# A nanobody against a farnesol dehydrogenase-like protein

A tryptophan flanked by an arginine, in a helix near the target's N-terminus, marks this binding site. Around it lie a second helix and a largely hydrophobic strand. The target is a farnesol dehydrogenase-like protein from Neoptera, possibly a single domain of it.

Target sequence: MVLSMDRWAGKVAIVTGASSGIGEAIAERLVERGMKVVGVARRKERLDELAKRTSDKKGKFYPMQGDVSKEEDILRVFKWTRENLGPVDVLVNNAGIGCQSGGTTSRDFQD

Starting nanobody: DVQLVESGGGLVQPGGSLRLSCAASESIPDIFLFAWYRQGPGEQRELVAVIIDEDFRIYADSVKGRFTISRDNAKNMVYLLMSNLRPEDTAVYYCNRNVGAPWGQGTQVTVSS

Co-folded model of the target and the binder:
């Protein structure tokens, strides 16, 4: 059986809420499959642990501390990602970027 | 651009089951990730389930063991099978292929006795 995940190797993802729960699981799995993954969370400790845990995997995890409720943090993460890794192929919005009450934020970041 | 349309919601009693459908406007085999989200009354939208490629599935702790995400590339469909439903599962459910893309109308699930 040939796994189809090789077509995603090298692609870029941003995962918000990546320090725990479903976001952490997603981020870890994407790195294992060869993706470049930027993980965003308020507390960088868990992100750094994930980076160490995945350091021998096909992809790479890039921990970035940030508060997704703050526009300047989100802009910084997207700008850094585009400039250093290229276009974002996947956004996993686990931490609620652009919730309905502030809903223009994620729209502002889409191409 | 792929458009996604949710359907299959409704009223159901606690303990019941529903299958939600997400119809894609284009062929989906090249689409890496699909996700279901939900938003309850007065709550933030939350990620519920993710399917990556064909067989890698991840669930929120609140639904693990009760919900199953799947995809049918031949029919351009993504599904969320919900079982043993609880009142706290009441929400509008959304599917999305890129988190941050425009949200669809969603499909309402109401669980009440």

All structures here are modelled, and the effects on binding are estimates that no experiment has tested. Numbering is sequential along each chain and follows no antibody scheme.

At the start, binder Phe32 rests against that tryptophan, Trp8, while binder Asp30 and Asp53 pair with target Arg7. CDR2 covers the target helix spanning Ile22 to Arg29. Each mutant is made from the parent, meaning the best design so far, and every mutation is in the binder.

## CDR3 at the strand, CDR2 at the helices

Asn98→Asp changes a CDR3 residue that only grazes target Asp89, Val90 and Leu91. Predicted binding improves over the parent. Asp98 packs against target Val90 and forms a backbone-to-backbone hydrogen bond with Leu91, which suggests that the loop sits better along the strand edge. The mutation is carried forward.

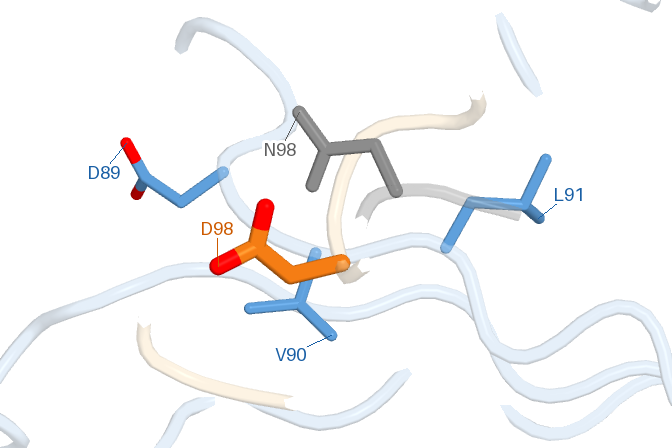
Asn98→Asp beside target Asp89, Val90 and Leu91, with the old side chain gray, the new one orange and target residues blue. Dashes in these pictures mark polar contacts in a single prediction; the text counts only contacts that most of the models share.

Gly100→Leu adds a side chain where CDR3 has no persistent target contact. Modelled in complex, the mutant seems no different as a binder. Leu100 reaches target Leu91 and Asn93, but losing glycine's flexibility may offset that packing. The parent stays.

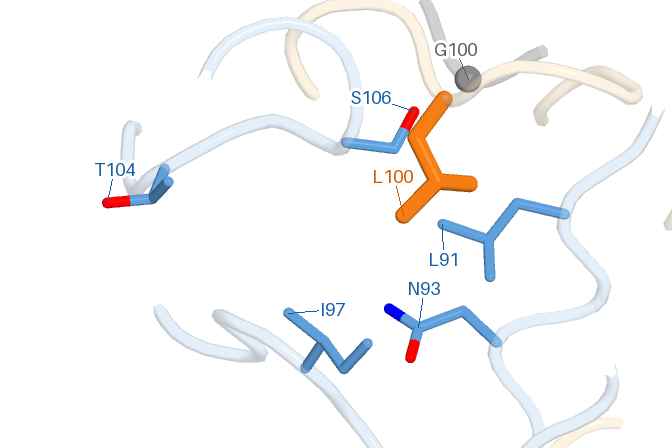
Gly100→Leu near target Leu91, Asn93 and Ile97.

Asp53→Leu removes a CDR2 carboxylate that forms a salt bridge with target Arg7. Predicted affinity is essentially unchanged. Leu53 lies against target Ser4 and Met5, while binder Asp98 leaves Val90. The new packing may roughly repay these losses, and Asp53 is kept.

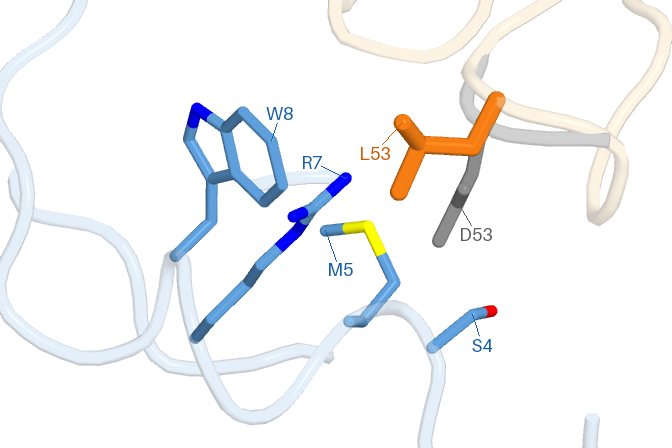
Asp53→Leu with target Ser4, Met5, Arg7 and Trp8.

Val99→His replaces a CDR3 residue resting on target Asp89. For this mutant, computed binding is higher. His99 hydrogen-bonds to target Gln110 and the Asp89 backbone, packs against Val90 and Leu91, and bonds through its own backbone to Leu91 and Ser106. Binder Asp98 gives up its strand contacts, and binder Leu33 gains target Val92. A ring able both to pack and to hydrogen-bond probably suits this partly polar patch. This mutant becomes the parent.

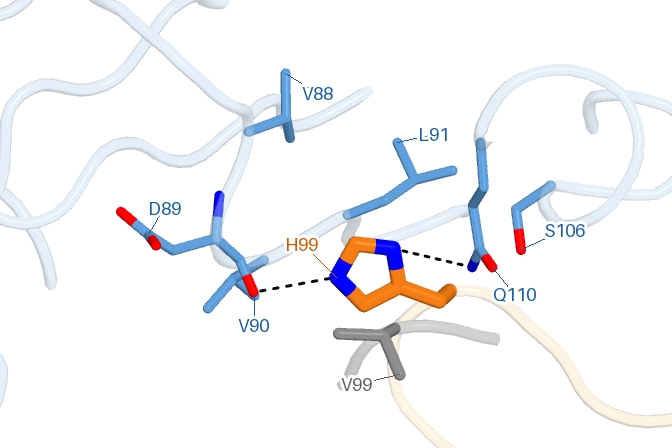
Val99→His among target Asp89, Val90, Leu91, Ser106 and Gln110.

Ile58→Val shortens a CDR2 side chain lying across target Ile22, Ala25, Ile26 and Arg29. The mutant is predicted to bind about as tightly as the parent. Val58 keeps only Ile26 and several contacts elsewhere lapse, though binder Ile52 gains target Leu30. Isoleucine's full reach appears dispensable, but the parent stays.

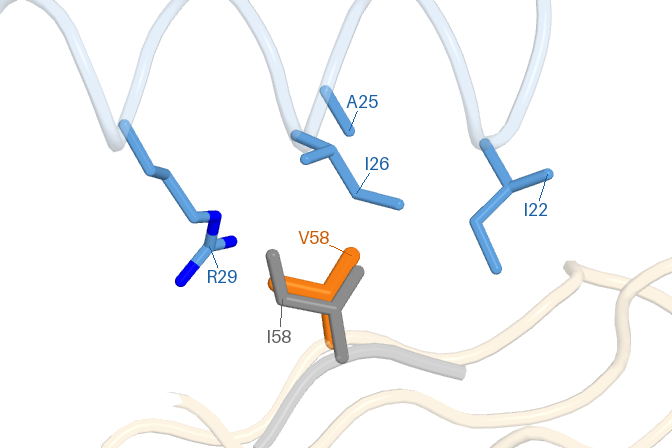
Ile58→Val against target Ile22, Ala25, Ile26 and Arg29.

## CDR1 and CDR3 around the strand

Asp98→Asn restores the original amide at a position now only brushing target Asp89, Val90 and Leu91. As a variant of the parent, it is a far weaker predicted binder. Asn98 skims target Leu91 and Val92. Binder His99 loses its bond to target Asp89, Leu33 its packing with Val92, and Asp1 its salt bridge to Arg107. Aspartate may therefore act indirectly, by positioning the loop.

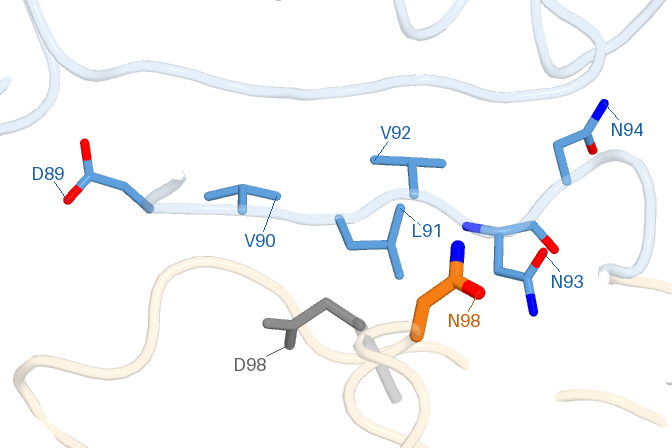
Asp98→Asn along target residues Asp89 to Asn94.

Phe32→Ser removes a CDR1 ring nestled among target Met5, Trp8, Leu30, Met35 and Val90. Modelled binding deteriorates versus the parent. Ser32 hardly reaches Trp8, the binder shifts, and its Asp53 parts from target Arg7. A small polar group probably leaves this hydrophobic pocket underfilled, despite new contacts from CDR2.

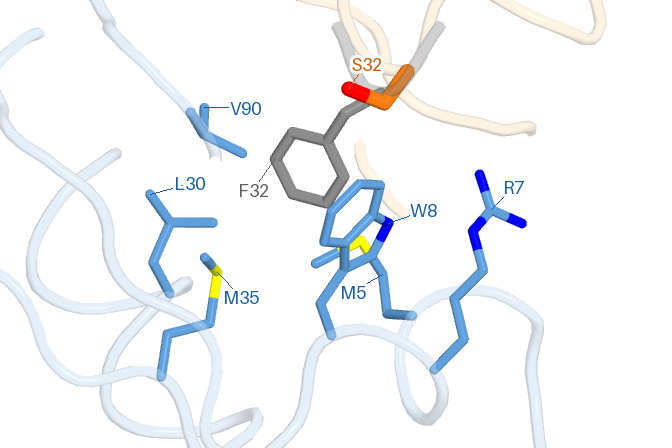
Phe32→Ser with target Met5, Trp8, Leu30, Met35 and Val90.

Leu33→Ile moves the branch point of a CDR1 side chain that touches target Val92. The modelled complex points to a weaker binder. Ile33 meets target Leu30 instead, and the pose shifts, separating binder His99 from target Val90 and binder Ile58 from Arg29. Branching next to the backbone may seat CDR1 less well.

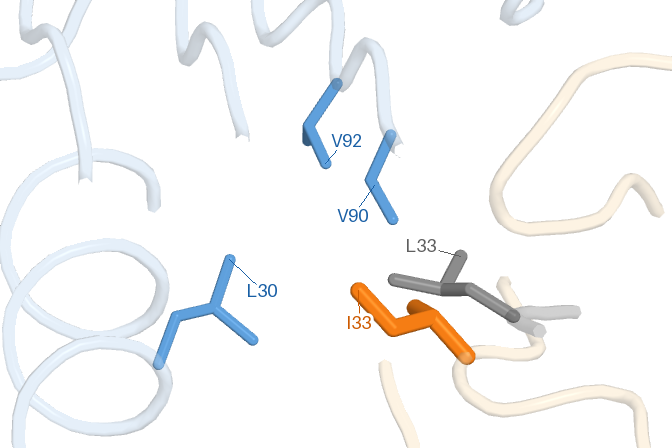
Leu33→Ile near target Leu30, Val90 and Val92.

Asp98→Val puts a hydrophobic group where aspartate lightly touches target Asp89, Val90 and Leu91. Expected affinity is greatly reduced. No reliable pose emerges, so there are no contacts to interpret. Together with the asparagine result, this suggests that the carboxylate itself matters.

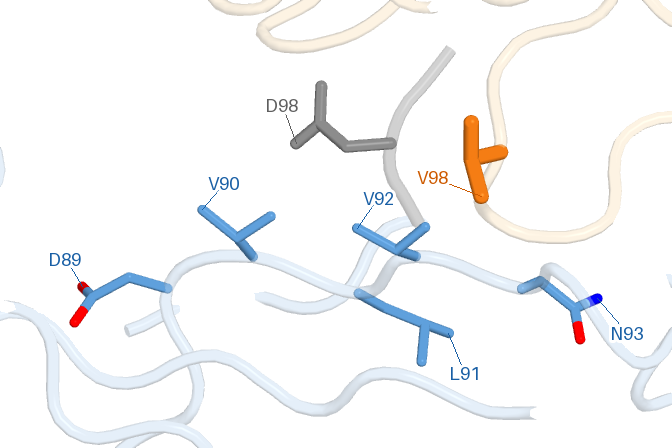
Asp98→Val beside target residues Asp89 to Asn93.

Gly100→Ser adds a small polar side chain where glycine skims target Ser106 and Arg107. For this mutant, predicted binding is lower. Ser100 makes little contact, only brushing Ser106. In the shifted pose, binder Asp98 regains its bond to target Leu91, but binder Leu33, Ile58 and His99 each lose packing. Glycine may allow a turn that suits the His99 loop.

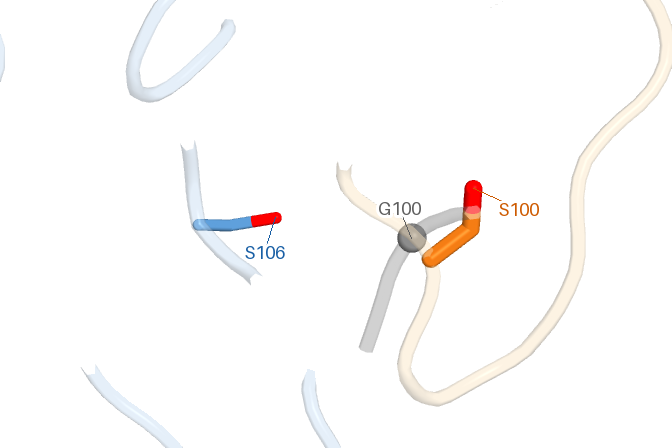
Gly100→Ser next to target Ser106.

Leu33→Val shortens the side chain resting on target Val92. The mutant is expected to bind much less tightly than the parent. Val33 scarcely reaches target Val90 or Val92, and as the pose moves, binder Phe32 comes off Val90. Valine branches like isoleucine and is also smaller, which could explain the larger penalty.

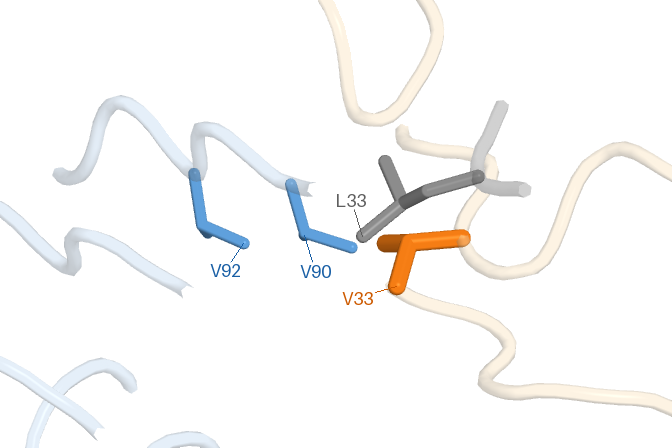
Leu33→Val facing target Val90 and Val92.

## The Trp8 pocket and neighbouring helix

Phe32→Gln puts a flexible amide in place of the ring contacting target Met5, Trp8, Leu30, Met35 and Val90. As a variant of the parent, it is computed to be a weaker binder. Gln32 retains only Trp8, and the shifted pose costs binder His99 its Val90 packing and Leu91 backbone bond, though it gains contacts at target Val88 and Asp89. Extra length over serine apparently does not rescue a polar residue here.

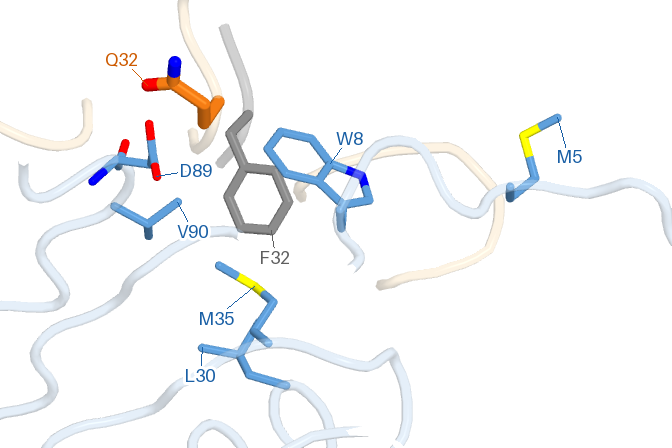
Phe32→Gln among target Trp8, Leu30, Met35, Asp89 and Val90.

Ile52→Lys introduces a positive charge at a CDR2 position that touches target Met5. Predicted binding deteriorates sharply versus the parent. The mutant has no dependable pose, so the cause is uncertain. Burying a charge near hydrophobic residues and target Arg7 would plausibly be costly.

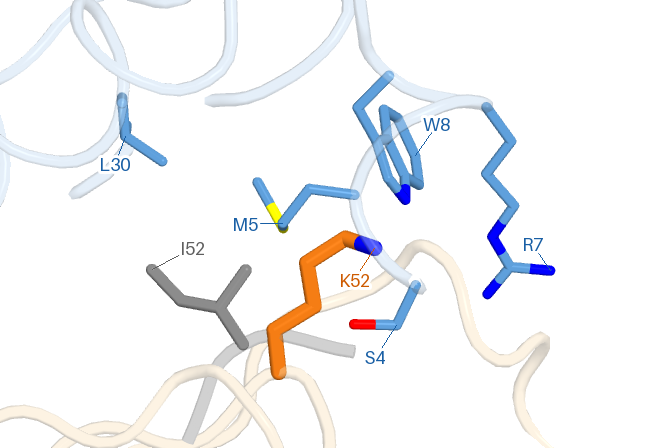
Ile52→Lys laid onto the parent's pose, with target Met5, Arg7, Trp8 and Leu30.

Phe32→Trp enlarges the ring held between target Met5, Trp8, Leu30, Met35 and Val90. Modelled with the target, this mutant seems a weaker binder. Binder Trp32 holds no lasting contact, although binder Ile52 picks up target Trp8. The indole is probably too bulky for the pocket.

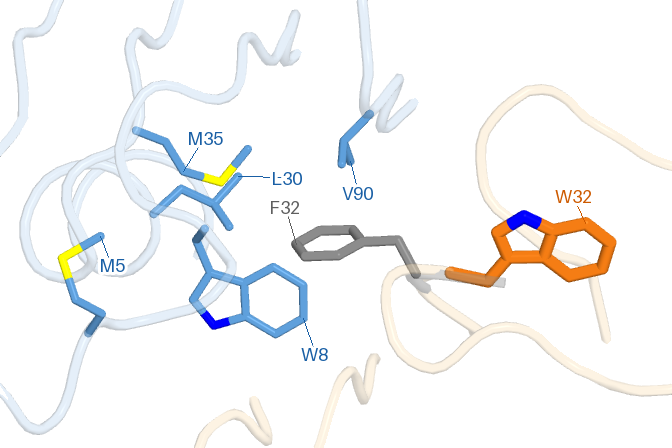
Phe32→Trp with target Met5, Trp8, Leu30, Met35 and Val90.

Ile58→Leu reshapes the side chain covering target Ile22, Ala25, Ile26 and Arg29. Computed affinity is reduced. Leu58 keeps all but Arg29, and binder Ile52 gains target Leu30. The contacts do not explain this, since valine loses more at no cost. The β-branching shared by valine and isoleucine may be what counts.

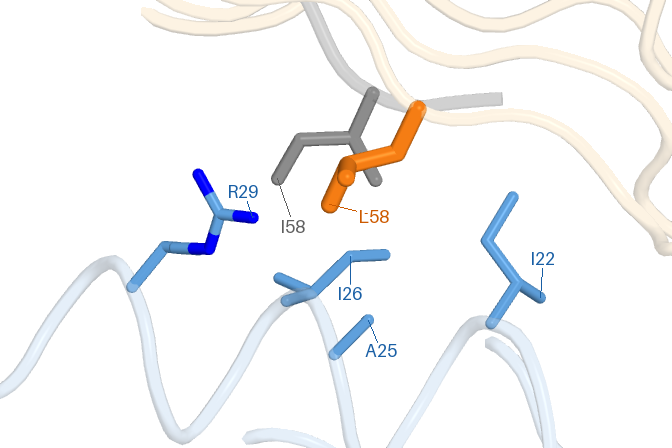
Ile58→Leu across target Ile22, Ala25, Ile26 and Arg29.

Phe32→Ile substitutes an aliphatic group for the ring touching target Met5, Trp8, Leu30, Met35 and Val90. For this mutant, predicted binding is higher. Ile32 packs against just Trp8 and Val90, and the binder resettles. Its Pro29 backbone and Asp30 engage target Arg7, while its Asp53 switches from Arg7 to Arg33. Binder Leu33 and Tyr37 lose their contacts with target Val92 and Asn93. A compact hydrophobe seems to satisfy the pocket while letting polar pairs form around it. This mutant becomes the parent.

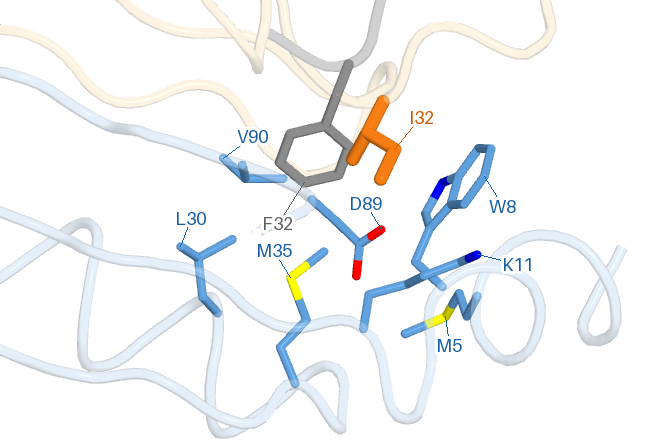
Phe32→Ile among target Met5, Trp8, Leu30, Met35 and Val90.

## The CDR3 turn

Gly100→Leu is now made in the parent carrying Ile32 and His99, where glycine only grazes target Thr105. The mutant is predicted to bind far less tightly. Leu100 packs against target Leu91, Asn93, Ile97 and Ser106, but the pose shifts. Binder His99 loses its backbone bond to target Ser106, Asp55 its bond to Arg29, and Phe56 its packing with Leu30. The same mutation is neutral in the earlier parent, so this interface probably has less freedom to accommodate it. Gly100 stays.

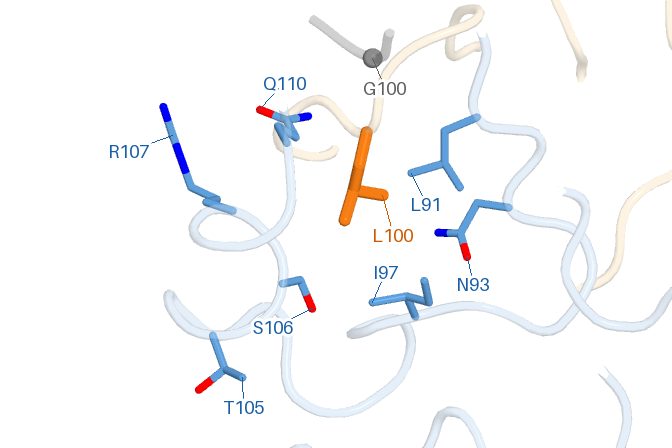
Gly100→Leu with target Leu91, Asn93, Ile97 and Ser106.

## The whole interface

The best design carries Phe32→Ile, Asn98→Asp and Val99→His. Its predicted binding is far better than that of the starting nanobody, and its interface is modelled with confidence.

Final sequence: DVQLVESGGGLVQPGGSLRLSCAASESIPDIILFAWYRQGPGEQRELVAVIIDEDFRIYADSVKGRFTISRDNAKNMVYLLMSNLRPEDTAVYYCNRDHGAPWGQGTQVTVSS

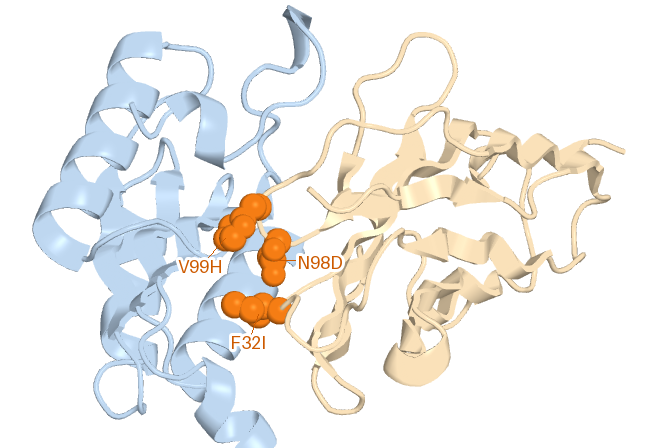
The final complex, with the target pale blue, the binder pale orange and the side chains of Ile32, Asp98 and His99 as orange spheres.

The predictions favor a compact hydrophobe at binder position 32, between target Trp8 and Val90, with binder Asp30 and Asp53 meeting target Arg7 and Arg33. Asp53 is replaceable in an earlier parent, so its charge may not be essential. Along the target's Asp89 to Leu91 stretch, they favor aspartate at 98 and histidine at 99, which combine packing with backbone hydrogen bonds, followed by glycine at 100. The target helix from Ile22 to Arg33 is covered by hydrophobic binder residues Leu47, Val50, Phe56 and Ile58, with valine also tolerated at 58.

In the binder, the predictions disfavor polar or oversized residues at 32, β-branched residues in place of Leu33, lysine at 52, leucine at 58, and asparagine or valine at 98. Once His99 is present, they also disfavor the side chains tried at 100. How a residue seats the whole binder appears to matter more than how much of the target it touches.